# Shaping a nanobody against the helices of FlbT

The target is FlbT, a repressor of flagellar biosynthesis from Alphaproteobacteria. The sequence used here may represent one domain of the protein.

Target sequence: MHSETQSVAIEPGRTFIINGAVVKIDDNGSSLKLDSTASLLTEDHILTEEQATTPAKRIYLMLLSMHINPGAYRTYYIPFMDRMIEFLRGCEIREVRQGLMTILKCVESGRYSEALEACRALMLFESNILQDGAVAQ

The site is a helical surface running from R74 to S109. It combines nonpolar side chains, including I78, M81, I85, L88, M101 and L104, with charged ones such as D82, R89, K105 and E108. The binder is a 118-residue nanobody.

Starting design: QVQLQESGGGLVQAGGSLRLSCAGSGRLGSDYSVAWFRQAPGKEREFVSSIRMKSGVKVYRDSVKGRFTIARDNAANAVYLQMNSLKPEDTAVYYCAALDLDEYQLYWGQGTQVTVSS

Backbone model:
Amino acid sequence: MHSETQSVAIEPGRTFIINGAVVKIDDNGSSLKLDSTASLLTEDHILTEEQATTPAKRIYLMLLSMHINPGAYRTYYIPFMDRMIEFLRGCEIREVRQGLMTILKCVESGRYSEALEACRALMLFESNILQDGAVAQ
Amino acid sequence: QVQLQESGGGLVQAGGSLRLSCAGSGRLGSDYSVAWFRQAPGKEREFVSSIRMKSGVKVYRDSVKGRFTIARDNAANAVYLQMNSLKPEDTAVYYCAALDLDEYQLYWGQGTQVTVSS
Repeated sequence: MHSETQSVAIEPGRTFIINGAVVKIDDNGSSLKLDSTASLLTEDHILTEEQATTPAKRIYLMLLSMHINPGAYRTYYIPFMDRMIEFLRGCEIREVRQGLMTILKCVESGRYSEALEACRALMLFESNILQDGAVAQ
Repeated sequence: QVQLQESGGGLVQAGGSLRLSCAGSGRLGSDYSVAWFRQAPGKEREFVSSIRMKSGVKVYRDSVKGRFTIARDNAANAVYLQMNSLKPEDTAVYYCAALDLDEYQLYWGQGTQVTVSS
């Protein structure tokens, strides 16, 4: 899906509303202030298809898609469920199974920011196990 | 301790209908989902439909939307899948699953064969 891009000049002290979040540029233009209800994903929490090389990362990509495209929930939920069930059936590691069930509970409750956080924890666990060379695909 | 049993599968001509049932024994928590999956020979198991028992929210795979209906029987703690306008590509073993969101447990049934002849 293509989306249009926009450019906005950033000036110190300016306030913006982006998707309902109040964002304020500080007085020297070097940082952003967000209201306490804002949810933020930084670049290191954004995953591309090329980077989704493990089962947990593939689930993360589906969660990210559902988070940023709520109108297309069903489009991403079905592949998410397919990937979840493949992982649950292929892995007996307790921490992985508990992480996957936590993610599913968050998705079923519409709490995608929490689902993404839980999935990042799972990706870290998966990375540690992969250093030992014994983890599910 | 939860055991799920599917029933209602069989052989049907294309365009026909079948009704699958998923009956459980044992105790699930207060918040759970029931889902149907299917697996055709040589293919991976795929999601078909689900219902969140507490809220009644239903989801359908696009290829079955409008043809299949998932519904609950709260009194019997059972779920059924009404399958209309069946096609040969619906041929598979159909499995029900219960996802207990309180206890973080997943239970599977044994599966029931659905065969749709052209």

Residues are numbered sequentially along each chain, not by an antibody convention. All structures are models, and computation, not experiment, decides whether a swap strengthens binding, weakens it or leaves it alone.

At the start, the binder's framework residues F37, F47 and W108 cover the target's I78, M81 and I85, and its R61 forms a salt bridge with the target's D82. The CDR2 and CDR3 loops supply further contacts. Each variant makes one swap in the current lead, the best design so far, and is compared with it.

## L101→N

The binder's L101, in CDR3, rests against the target's E108. With asparagine in its place, computed binding goes down, and the starting design stays the lead.

The variant has no reliable placement on the target, so its contacts cannot be read. Leucine probably covers the hydrocarbon part of the glutamate side chain, which a small polar amide would do poorly.

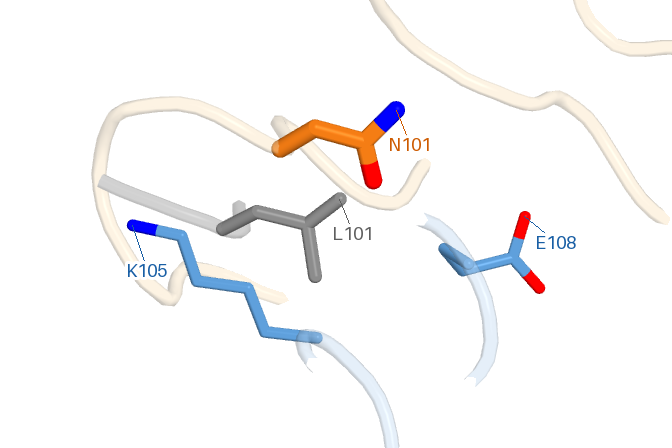
L101→N beside the target's K105 and E108, with the old side chain in gray, the new one in orange and target residues in blue. Dashes in these pictures mark polar contacts in a single prediction; the text follows the consensus of the predictions, so the two can differ.

## L106→K

Further along CDR3, the binder's L106 lies against the target's L88. The lysine variant is a much poorer predicted binder and is dropped.

No dependable pose emerges. A likely reason is that the swap brings a charge to a contact between leucines, where it would shed water with little compensation.

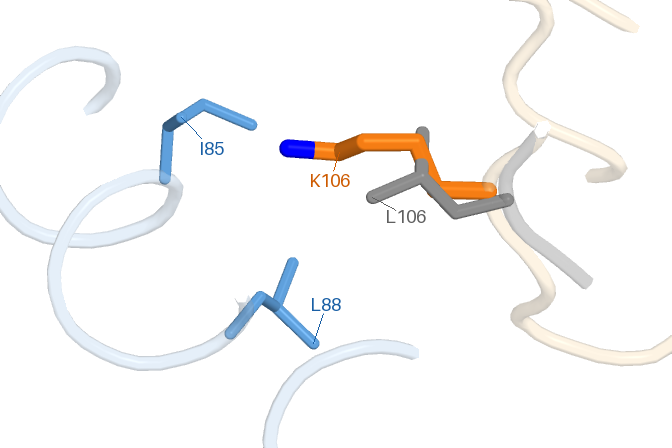
L106→K, superimposed on the earlier design's pose, with the target's I85 and L88.

## V59→A

In CDR2, the binder's V59 touches the target's Y77. Trimming it to alanine lowers computed binding, so valine stays.

The modelled complex becomes uncertain. Alanine is still nonpolar but may be too short to reach the tyrosine, suggesting that size matters here as well as chemistry.

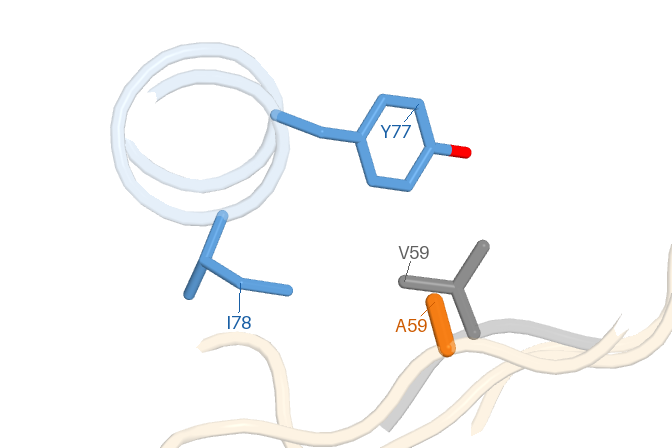
V59→A with the target's Y77 and I78.

## S33→V

The binder's S33, in CDR1, only grazes the target's E108. With valine here, computed binding goes up sharply, and this variant becomes the current lead.

V33 sits against E108. The binder's R52 now also leans on that glutamate, and its L101 reaches the target's L104. The branched side chain plausibly fills a gap and helps its neighbors settle. Even a charged target residue offers carbon atoms for nonpolar contact.

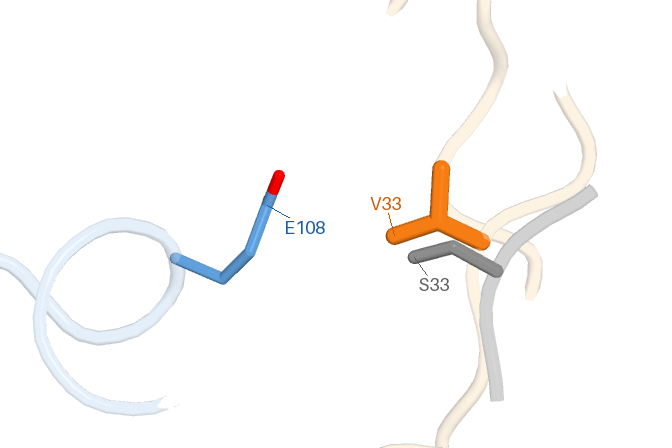
S33→V next to the target's E108.

## Y104→L

In the current lead, the binder's Y104 in CDR3 lies across the target's Q98, M101 and K105. Exchanging it for leucine gives a better predicted binder, which takes over as lead and retains V33.

Leucine keeps the contacts with M101 and K105 and gives up the one with Q98. Contacts alone do not explain the gain, although a slimmer side chain may fit more comfortably than the ring.

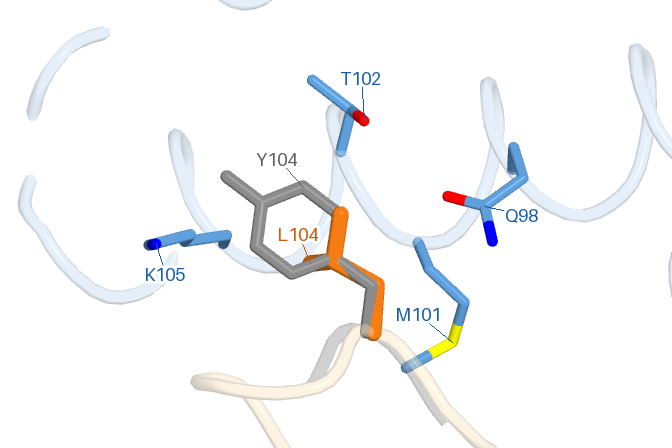
Y104→L among the target's Q98, M101, T102 and K105.

## L99→N

The binder's L99, also in CDR3, meets the target's L104. When it becomes asparagine, computed binding falls steeply, and the lead is unchanged.

N99 still touches that leucine, and the binder's L106 picks up the target's M101. However, the binder's R52 no longer leans on E108, and its L101 loses side-chain contact with the target's L104 and K105. A polar amide seems ill suited to this nonpolar spot and may unsettle the surrounding loops.

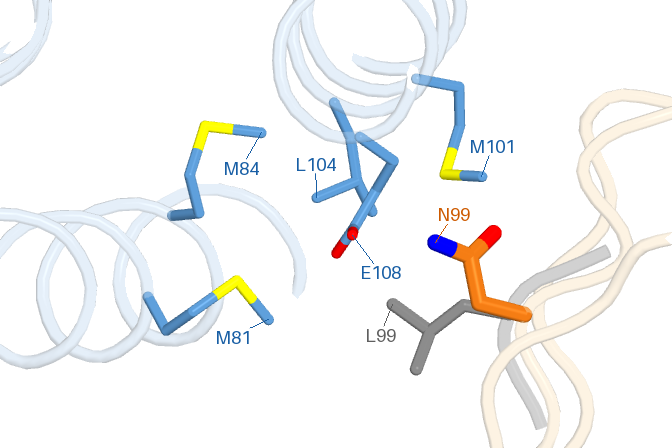
L99→N with the target's M81, M84, M101, L104 and E108.

## S50→M

The binder's S50, in CDR2, makes only glancing contact with the target's Y77. Methionine at this position makes a far poorer predicted binder, so serine is kept.

The variant cannot be placed with confidence. There may be no room for a long side chain, since a light contact does not necessarily mean an empty pocket.

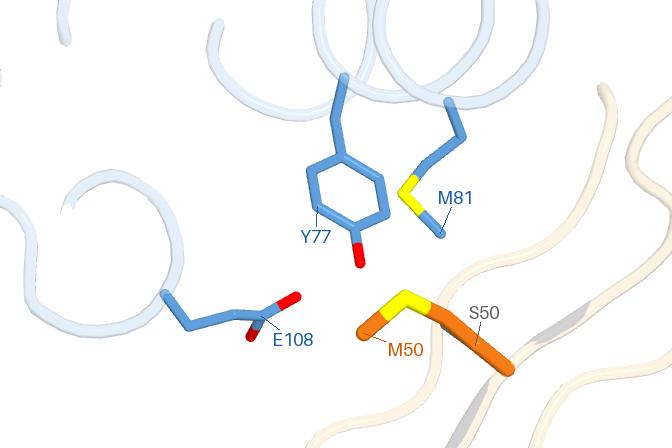
S50→M, overlaid on the earlier design's pose, with the target's Y77, M81 and E108.

## L104→K

The binder's L104 contacts the target's M101 and K105. Swapping it for lysine leaves computed binding about level, and the lead keeps its leucine.

K104 holds on to M101 and trades the contact with K105 for one with the target's T102, including a hydrogen bond. Elsewhere, the binder's R61 loses contact with I78, and its L101 loses a backbone hydrogen bond to K105. Gains and losses may cancel. Lysine's carbon chain can apparently stand in for leucine while its charged tip finds a polar partner.

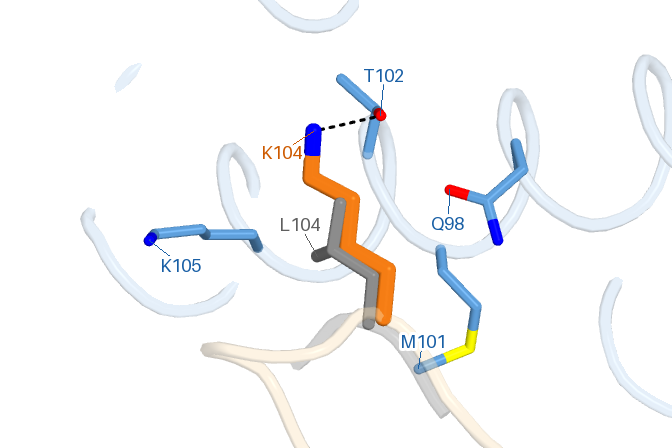
L104→K near the target's Q98, M101, T102 and K105.

## L101→Q

In the current lead, the binder's L101 touches the target's L104, K105 and E108 and makes a backbone hydrogen bond to K105. Glutamine sends computed binding far down and is not adopted.

As with asparagine, no trustworthy pose results. Since the longer amide also fares badly, the loss of nonpolar surface is a likelier cause than insufficient reach.

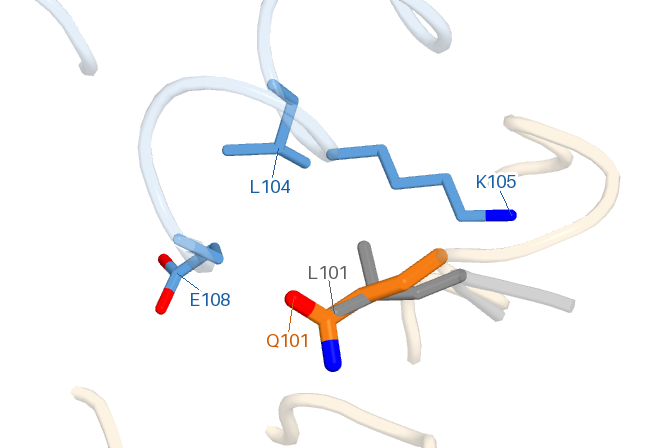
L101→Q, set onto the earlier design's pose, with the target's L104, K105 and E108.

## Q105→G

The binder's Q105, in CDR3, brushes the target's Q98 and M101. The glycine variant is neither a clearly better nor a clearly poorer predicted binder, and the lead stays as it is.

G105 remains in faint contact with M101. The binder's L99 gains a contact with that methionine, while its W108 loses one with the target's R89. The glutamine side chain appears to contribute little.

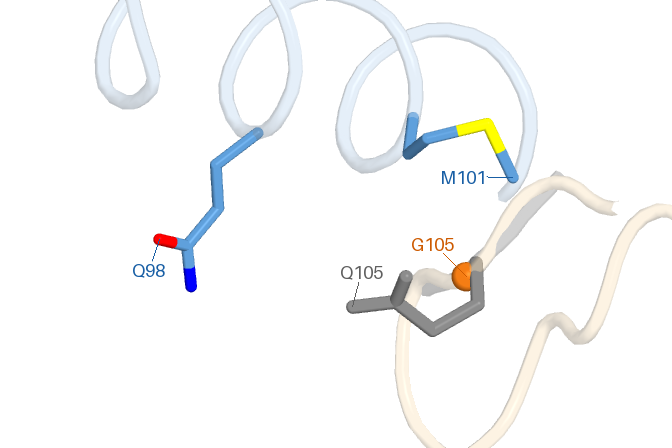
Q105→G beside the target's Q98 and M101.

## D100→Y

The binder's D100, in CDR3, has just a marginal contact with the target's M101. Replacing it with tyrosine yields a much poorer predicted binder, so aspartate remains.

Y100 finds no stable partner on the target. The binder's R52 gains a hydrogen bond to Y73 and a salt bridge with E108, and its L106 shifts from L88 to M101. Its L101 loses the target's L104, and its W108 loses R89. These scattered changes suggest that aspartate helps hold the loop in shape, a role the new polar bonds do not make up for.

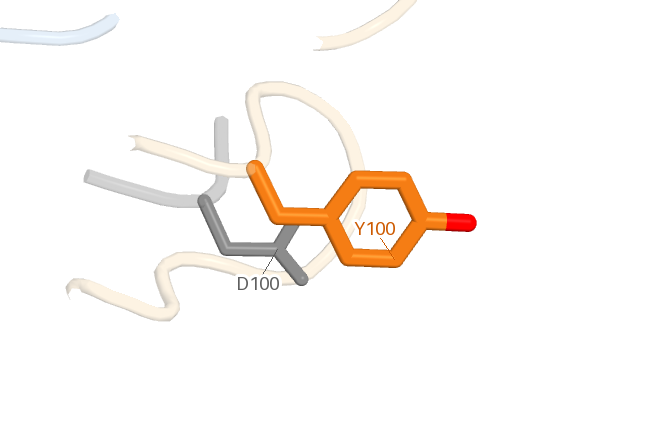
D100→Y, with no target residue near enough to be shown.

## V33→E

The binder's V33 rests against the target's E108. With glutamate substituted, computed binding drops heavily, and valine is retained.

The model gives no reliable arrangement of the two proteins. The swap probably removes a snug nonpolar contact and sets one negative charge against another.

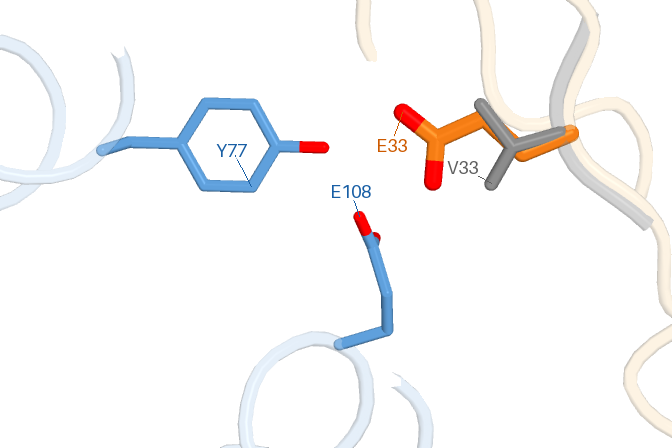
V33→E, superimposed on the earlier design's pose, with the target's Y77 and E108.

## R52→F

The binder's R52, in CDR2, lies along the target's E108 and hydrogen bonds to its backbone. Phenylalanine here makes a far poorer predicted binder, and the lead keeps arginine.

The ring touches the target's Y77, L104 and E108 but cannot make that hydrogen bond. The binder's S50 and S55 form new hydrogen bonds to Y77 and E108, respectively, and its L99 reaches I85. Against this, the binder's V33 parts from E108, its R45 loses contact with R89, and its R61 loses the salt bridge to D82. The ring may shift the whole nanobody, trading well-matched contacts for less useful ones.

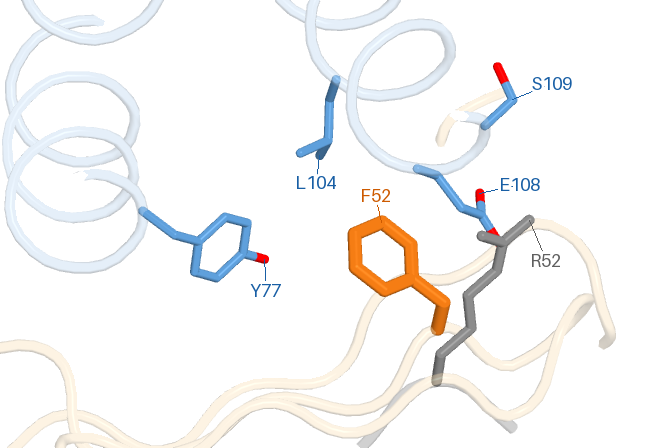
R52→F with the target's Y77, L104, E108 and S109.

## D100→N

This swap gives the binder's D100, which only skims the target's M101, a neutral side chain of nearly the same shape. Computed binding goes down by a wide margin, and the swap is discarded.

N100 makes no steady contact with the target. As with tyrosine, the binder's L106 moves from L88 to M101 and its L101 loses the target's L104. Its R52 also stops leaning on E108. Bulk cannot account for both variants, so the carboxylate itself probably helps organize the binder's loops.

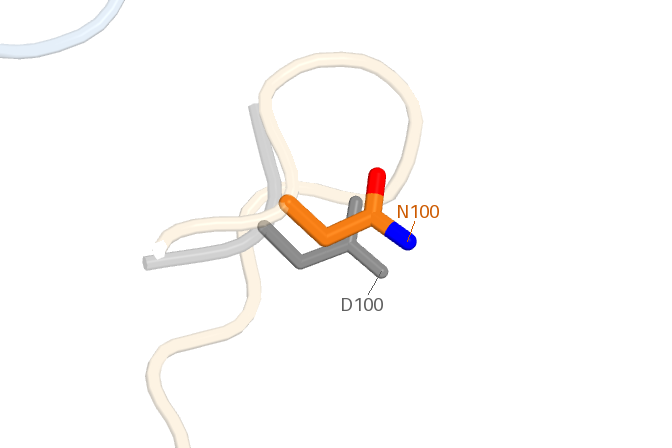
D100→N, with no target residue within drawing range.

## L99→F

The binder's L99 lies against the target's L104. Enlarging it to phenylalanine raises computed binding, and this variant becomes the lead.

F99 keeps that contact and extends to the target's M81, M84, I85 and M101. The binder's L106 lets go of L88 and its W108 of R89, but the trade is favorable. Together with the asparagine result, this suggests a nonpolar hollow that leucine only partly fills.

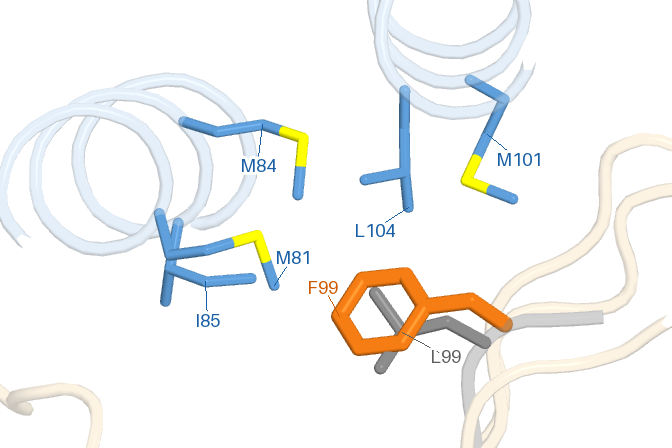
L99→F among the target's M81, M84, I85, M101 and L104.

## The resulting design

The best design overall carries S33→V, Y104→L and L99→F. It is a far better predicted binder than the start, and its interface is modelled with confidence.

Final design: QVQLQESGGGLVQAGGSLRLSCAGSGRLGSDYVVAWFRQAPGKEREFVSSIRMKSGVKVYRDSVKGRFTIARDNAANAVYLQMNSLKPEDTAVYYCAAFDLDELQLYWGQGTQVTVSS

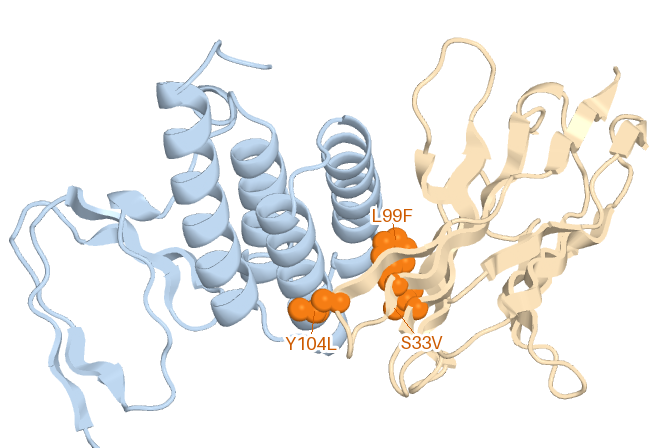
The whole final complex, with the target in pale blue, the binder in pale orange and side chains that differ from the start as orange spheres.

## What FlbT wants from a binder

The predictions favor nonpolar side chains sized to their surroundings. Binder position 99 does best with phenylalanine, spanning the target's M81, M84, I85, M101 and L104. Valine at 33 and leucine at 101 cover the target's E108, and valine at 59 meets Y77. Position 104 prefers leucine to tyrosine and tolerates lysine, while 105 can do without its side chain.

The predictions also favor keeping the binder's R52, with its hydrogen bond to the E108 backbone, and D100, which seems to support the loops. The framework's F37, F47, W108 and R61 remain in contact with the target, though no swap tests them.

The changes to avoid, by these predictions, are amides at binder positions 99 and 101, glutamate at 33, lysine at 106, a smaller residue at 59, a long one at 50, an aromatic ring at 52 and loss of the charge at 100.